# Fitting a nanobody to a viral AP2 domain protein

The surface our nanobody covers lies on a viral AP2 domain protein, where a strand runs beside a helix. Isoleucines and aromatic rings make an oily patch there, with lysines and glutamates around its rim.

Here is the target: MSKLNEEHRNKISQSKMKHNGSNKHPKEYSAWKSMRNRCNNPNYHSYHRYGGRGIKVCDRWNDFNNFIEDIGTAPDKNYQLDRIDNNDDYKPNNCRWVTPKENANNRKKYNSKSGYTGVYFRKSKQKYEVNVAIDRKYKHIGVYKTLKEAVNARKEFIINYNKEYGTSLKYEEFVE

And here is the starting nanobody: EVQLVESGGGLVQAGGSLRLSCVASGIPFGKSFLAWYRQPPGNERDWVATIFPSFKKAADSVKGRFTVSRDNAKNTLYLQMNSLEPEDTATYYCWDFFNDIWGQGTLVTVSS

Every structure and outcome we discuss comes from computational prediction, with nothing measured. Numbering is sequential along each chain, without an antibody scheme. A script picks the changes, and each trial is compared with the incumbent, the best design so far.

## 1. S32G+F33L+P53I+S54T

We begin with S32G+F33L+P53I+S54T, which is predicted to bind far more weakly. In the binder's CDR1, Phe33 rests on target Phe157 and Tyr161, and Ser32 grazes Tyr165. In CDR2, Pro53 and Ser54 engage target Glu164. The variant cannot be placed reliably, so we cannot say which contact gives way.

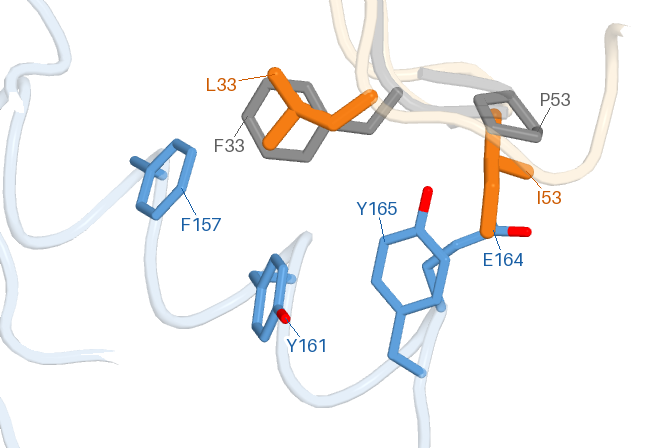
F33L+P53I is laid onto the earlier pose beside target Phe157, Tyr161, Glu164 and Tyr165, with old side chains gray, new ones orange and target residues blue. Throughout, dashed lines are the polar contacts of just the one model drawn; the discussion ignores those that don't recur across predictions.

## 2. P53M+F98H

P53M+F98H is expected to be a much weaker binder, with no dependable pose. Binder Pro53 normally meets target Glu164, while Phe98, in CDR3, lies against target Tyr161 and Tyr165. Histidine may be too polar for those rings, though either change could be responsible.

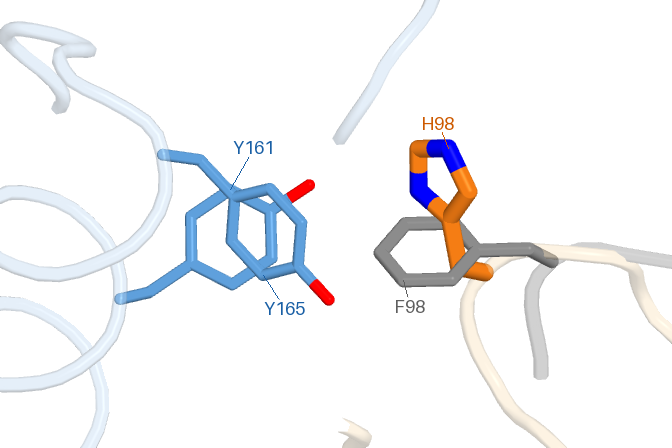
F98H appears with target Tyr161 and Tyr165.

## 3. K31E+P53N+K57M+F97V

With K31E+P53N+K57M+F97V, predicted affinity hardly moves, and the incumbent stays. Binder Glu31 puts a like charge beside target Glu164, where lysine made a salt bridge, and Asn53 only brushes that residue. Met57 trades target Tyr144 and Glu156 for Glu149, Asn152 and Ala153.

But the nanobody also shifts. Its Val97 meets target Ile141 and makes a backbone hydrogen bond to Lys139, while its framework gains bonds to target Val143 and Lys127. Gains and losses plausibly cancel.

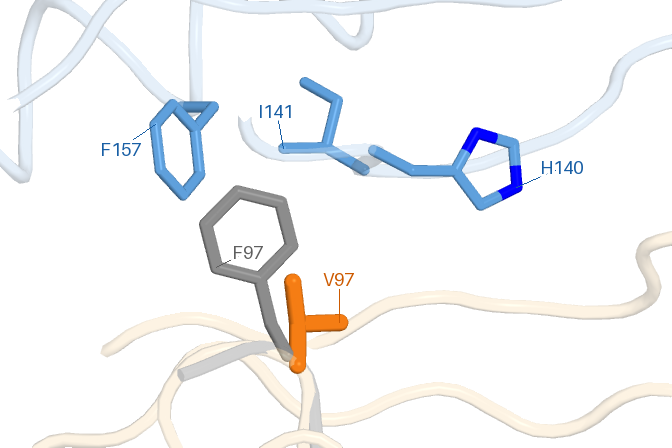
F97V is shown near target His140, Ile141 and Phe157, with the old binder laid onto the new pose.

## 4. K31R+F97S

K31R+F97S is predicted to weaken binding greatly, and no trustworthy pose emerges. Arginine keeps the charge that pairs with target Glu164, whereas serine replaces a ring lying on target Ile134 and Lys139. The second change is chemically harsher, but it is not tested alone.

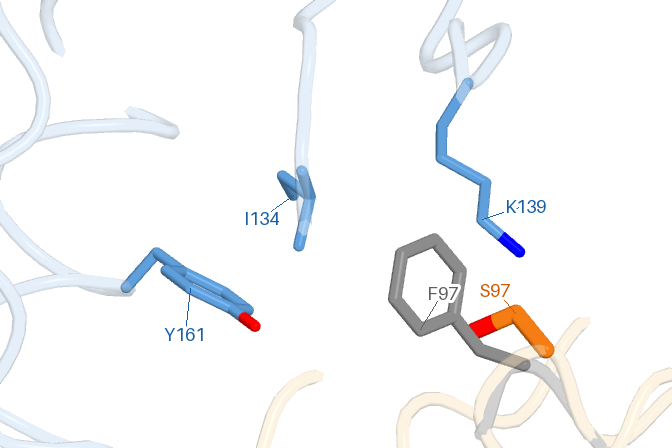
F97S is overlaid on the earlier pose near target Ile134, Lys139 and Tyr161.

## 5. F55L

With the single change F55L, predicted affinity falls. Phe55, in the binder's CDR2, spans Glu156, Phe157 and Asn160 on the target helix. Leucine is also hydrophobic, yet the pose becomes uncertain, suggesting that the broad, flat ring matters.

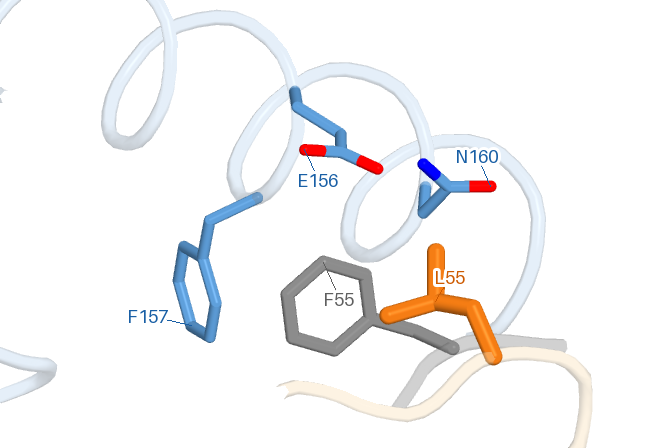
F55L is overlaid on the earlier pose beside target Glu156, Phe157 and Asn160.

## 6. K31G+F33H+S54V+K57D

K31G+F33H+S54V+K57D is far inferior by the score and has no reliable placement. It removes the lysines that pair with target Glu164 and Glu156, along with the serine hydroxyl that bonds to Glu164. It also makes the ring facing target Phe157 more polar. Any of these could contribute.

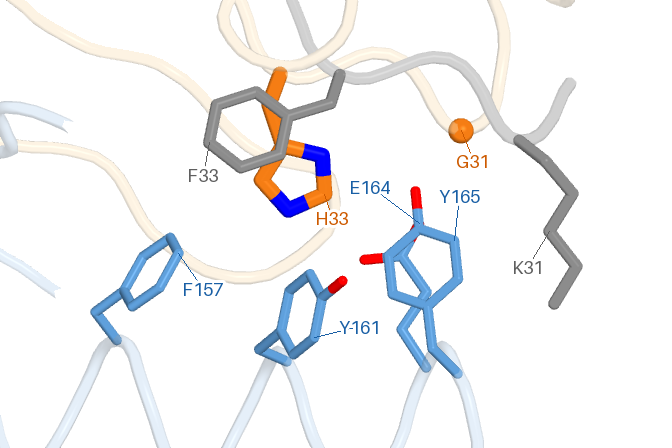
F33H+K31G appears with target Phe157, Tyr161, Glu164 and Tyr165.

## 7. K31R+F33Y+F55M+F97V

Predicted affinity falls steeply for K31R+F33Y+F55M+F97V. The changes look mild individually, but together they alter three binder phenylalanines that cover the target's helix and strand. Without a credible pose, disrupted packing remains a guess.

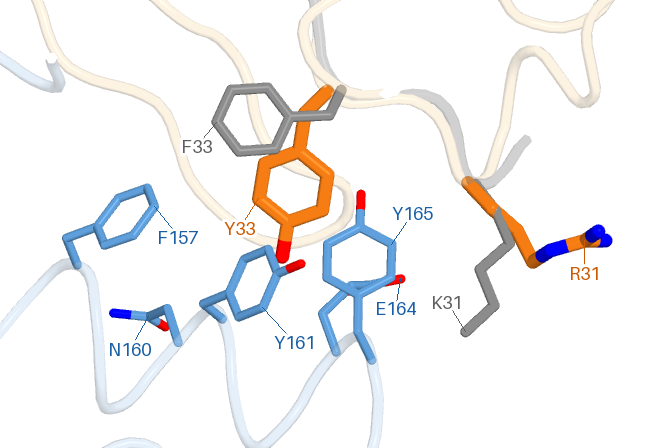
F33Y+K31R is laid onto the earlier pose near target Phe157, Asn160, Tyr161, Glu164 and Tyr165.

## 8. F97H

F97H alone is predicted to bind much more weakly. Binder Phe97 lies against target Ile134 and Lys139, and with histidine the complex has no clear arrangement. Remember that lysine has a long hydrocarbon stem beneath its charge. We might infer that a polar side chain is unwelcome in this spot.

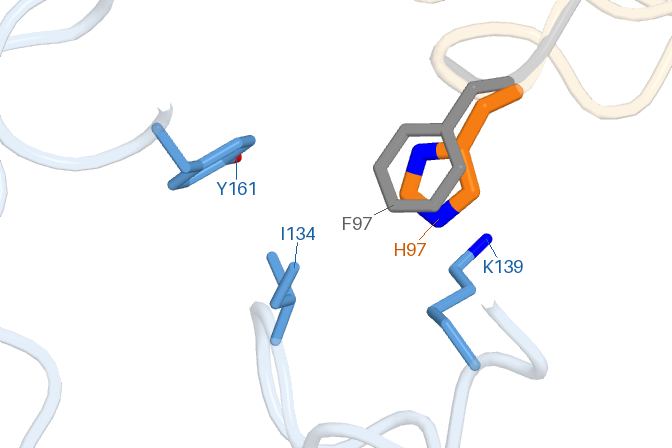
F97H is overlaid on the earlier pose with target Ile134, Lys139 and Tyr161.

## 9. K57F+F97N

K57F+F97N is expected to be a far weaker binder, again with an uncertain pose. Binder Phe57 cannot keep the salt bridge to target Glu156, and Asn97 puts another polar group in the position facing the target strand. That fits the previous inference without isolating it.

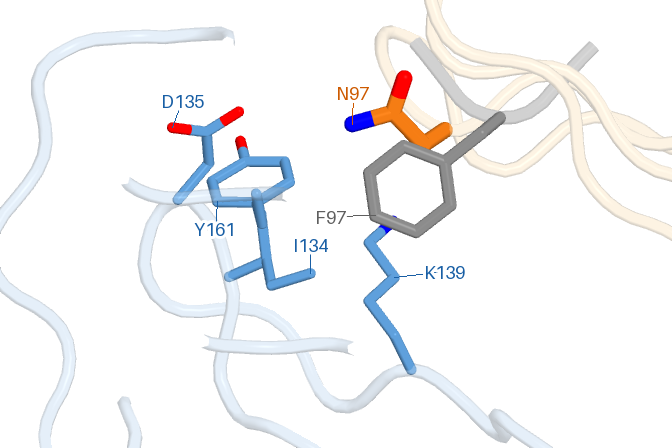
F97N appears with target Ile134, Asp135, Lys139 and Tyr161.

## 10. F52V+F98L

F52V+F98L is predicted to weaken binding sharply. Binder Phe52 reaches along the target helix from Phe157 to Tyr165, and Phe98 shares its contacts with Tyr161 and Tyr165. Shrinking both may leave those rings poorly covered, although we have no reliable pose to check.

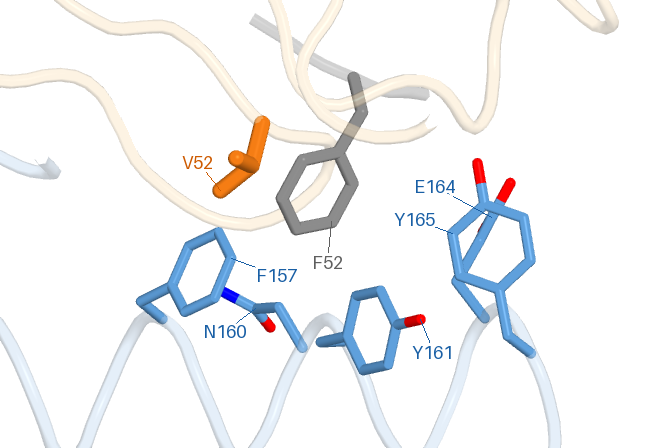
F52V is drawn with target Phe157, Asn160, Tyr161, Glu164 and Tyr165.

## 11. F52L+P53V

F52L+P53V is predicted to bind more tightly and becomes the incumbent. Binder Leu52 keeps the contacts with target Phe157, Tyr161 and Tyr165. Val53 touches target Glu164 and Tyr165, and the binder backbone at 53 and 55 gains hydrogen bonds to Glu164, although Lys31 loses its bonds there.

Proline lacks a backbone NH and restricts a loop's shape, so replacing it may help CDR2 settle around that glutamate. Still, the credit belongs to the pair.

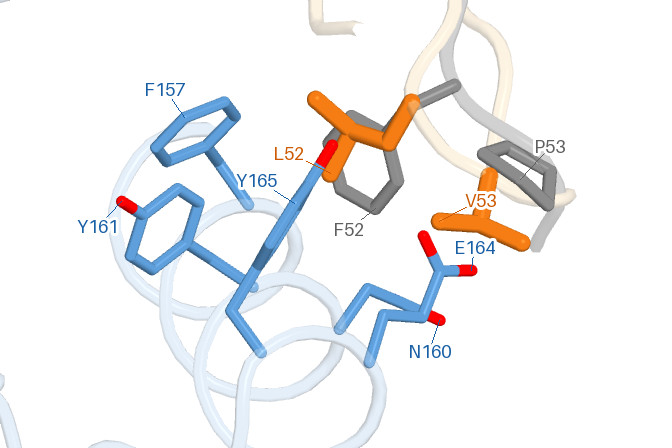
F52L+P53V is drawn with target Phe157, Asn160, Tyr161, Glu164 and Tyr165.

## 12. L52Y+V53N+S54N+F98M

With L52Y+V53N+S54N+F98M, predicted affinity falls a long way, and the pose is unresolved. Three changes rework the binder loop holding target Glu164, while the fourth removes a ring from target Tyr161 and Tyr165. Both packing and hydrogen bonding may suffer.

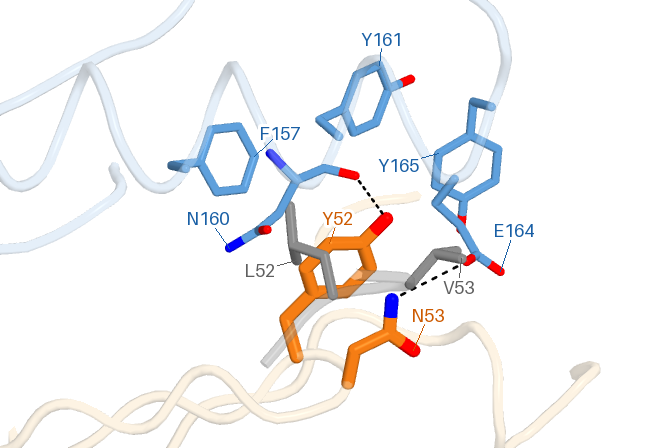
L52Y+V53N appears beside target Phe157, Asn160, Tyr161, Glu164 and Tyr165.

## 13. L52F+S54A

L52F+S54A is inferior by the score. Restoring binder Phe52 recovers contact with target Asn160, but Ala54 loses the serine's hydrogen bonds to target Glu164. Elsewhere, binder Glu44 loses a salt bridge to target Arg122. The lost polar contacts may outweigh the added packing in this setting.

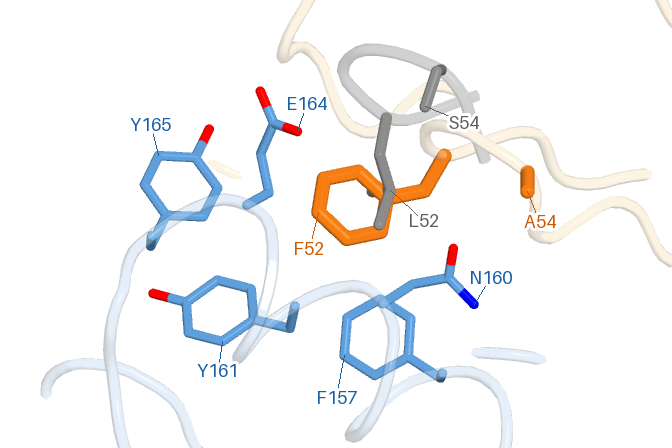
L52F+S54A is shown with target Phe157, Asn160, Tyr161, Glu164 and Tyr165.

## 14. D100Y

D100Y is predicted to strengthen binding greatly, and we carry it forward with F52L+P53V. Asp100, in the binder's CDR3, forms a salt bridge with target Lys139. Tyrosine hydrogen-bonds to that same lysine and also lies against target Lys137. Nearby, binder Phe97 leaves target Ile134, meets His140 and gains a backbone hydrogen bond to Lys139.

Here one change earns the credit. Tyrosine probably suits this edge because it offers both a polar tip and a broad packing surface.

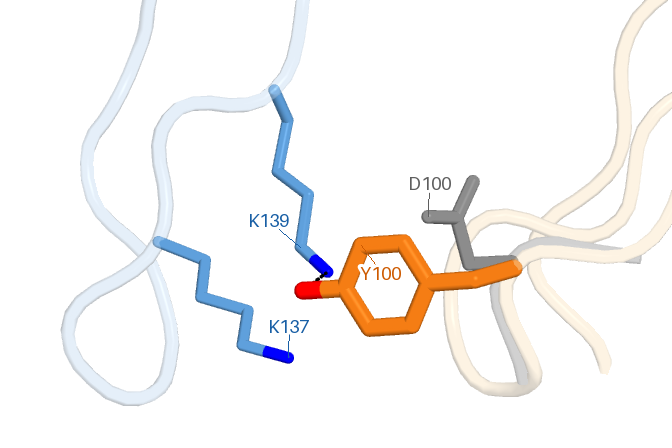
D100Y appears with target Lys137 and Lys139, with the old binder laid onto the new pose.

## 15. F33Y+V53I+F97Q+Y100L

F33Y+V53I+F97Q+Y100L is predicted to bind far more weakly, with no convincing pose. Binder Leu100 cannot reproduce tyrosine's side-chain hydrogen bond to target Lys139, positions 33 and 97 become more polar, and 53 grows beside target Glu164. We cannot separate these effects.

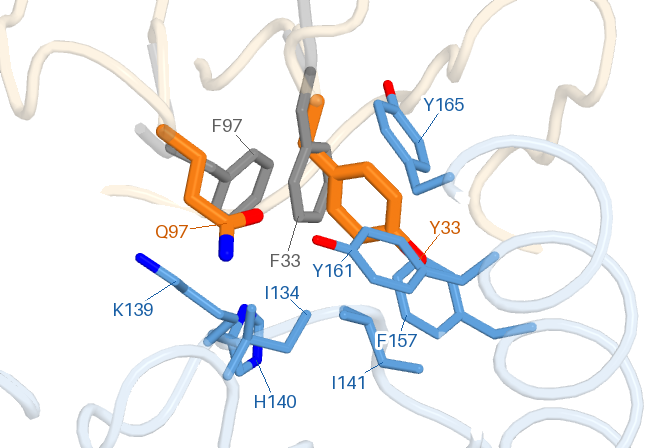
F33Y+F97Q is overlaid on the earlier pose near target Ile134, Lys139, His140, Ile141, Phe157, Tyr161 and Tyr165.

## 16. K31R+F97G

K31R+F97G is expected to be a weaker binder. The pose shifts, and binder Arg31 adds a hydrogen bond to the backbone of target Glu164. Gly97, however, merely skims target Lys139, giving up a backbone bond there and the packing against His140. That loss seems to outweigh the gain.

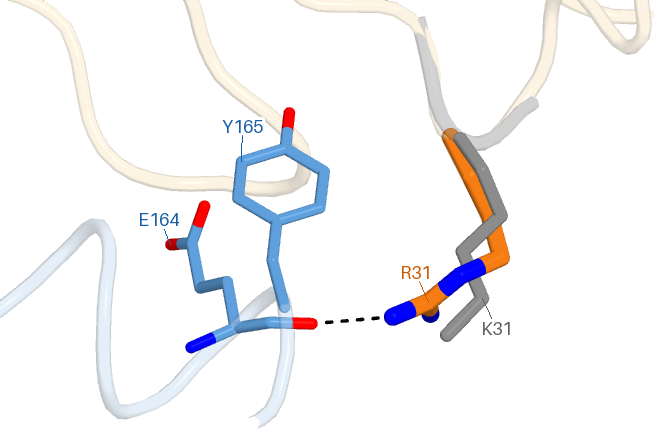
K31R appears with target Glu164 and Tyr165, with the old binder laid onto the new pose.

## 17. K31R+S54A+K57S+F97G

For K31R+S54A+K57S+F97G, predicted affinity rises, and all four changes enter the incumbent. In a shifted pose, binder Arg31 forms a salt bridge with target Glu164 and lies against Tyr165. Ser57 exchanges the salt bridge to target Glu156 for a hydrogen bond to Tyr144, and binder Trp47 bonds to the backbone of target Ile141. Ala54 and Gly97 make little contact.

Notice that only S54A+K57S separates this design from the previous trial, so that pair turns the result around. Perhaps the smaller side chains let the nanobody reseat, with Arg31 taking over at target Glu164 from Ser54.

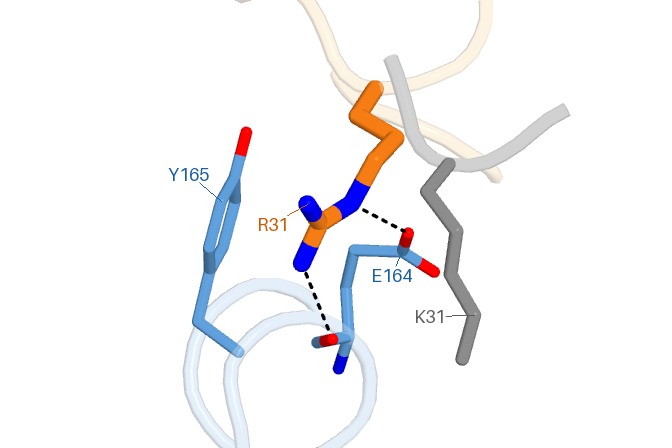
K31R is drawn beside target Glu164 and Tyr165.

## 18. F33W+L52F+G97A+Y100D

F33W+L52F+G97A+Y100D is about level by the score, so the incumbent stays. Binder Trp33 extends to target Val132, Ile134 and His140, Phe52 adds Asn160 and Tyr165, and Ala97 gains a backbone bond to Lys139. Asp100, though, gives up tyrosine's packing against target Pro42, Tyr47, His48 and Gly52. Fuller central packing may offset the loss at the edge.

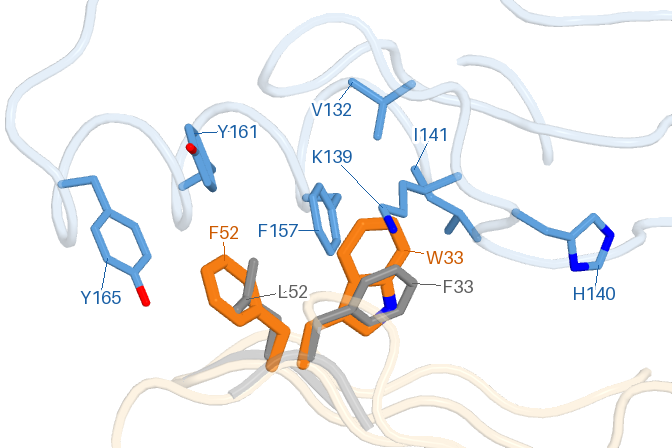
F33W+L52F appears with target Val132, Lys139, His140, Ile141, Phe157, Tyr161 and Tyr165.

## What this target wants

The best design overall comes from trial 17: EVQLVESGGGLVQAGGSLRLSCVASGIPFGRSFLAWYRQPPGNERDWVATILVAFKSAADSVKGRFTVSRDNAKNTLYLQMNSLEPEDTATYYCWDGFNYIWGQGTLVTVSS

It carries K31R+F52L+P53V+S54A+K57S+F97G+D100Y, has a confidently modelled interface and is expected to be a far stronger binder than the start.

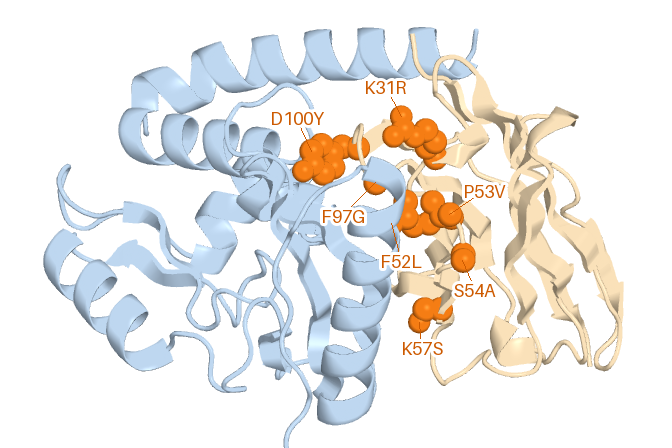
The whole final complex shows the target in pale blue and the binder in pale orange, with side chains that differ from the start as orange spheres.

The predictions favor a hydrophobic center, with binder Phe33, Leu52, Phe55 and Phe98 covering target Ile141, Phe157, Tyr161 and Tyr165. The clearest gain comes from tyrosine at binder position 100, which combines packing with hydrogen bonding around target Lys139.

At the rim, they favor binder Arg31 and Val53 against target Glu164, and a small hydrogen-bonding Ser57 against target Tyr144, though these are supported only in combination. The binder's framework contributes too, with Tyr37, Trp47 and Thr50 bonding to the target strand.

They disfavor trading the ring at binder position 55 for leucine, and putting polar side chains at 97, where only histidine is tested alone. Every variant replacing Phe98 also fares badly, always alongside other changes. And they favor the small Ala54 and Gly97 only in the company of Arg31 and Ser57, so those four are best treated as a set.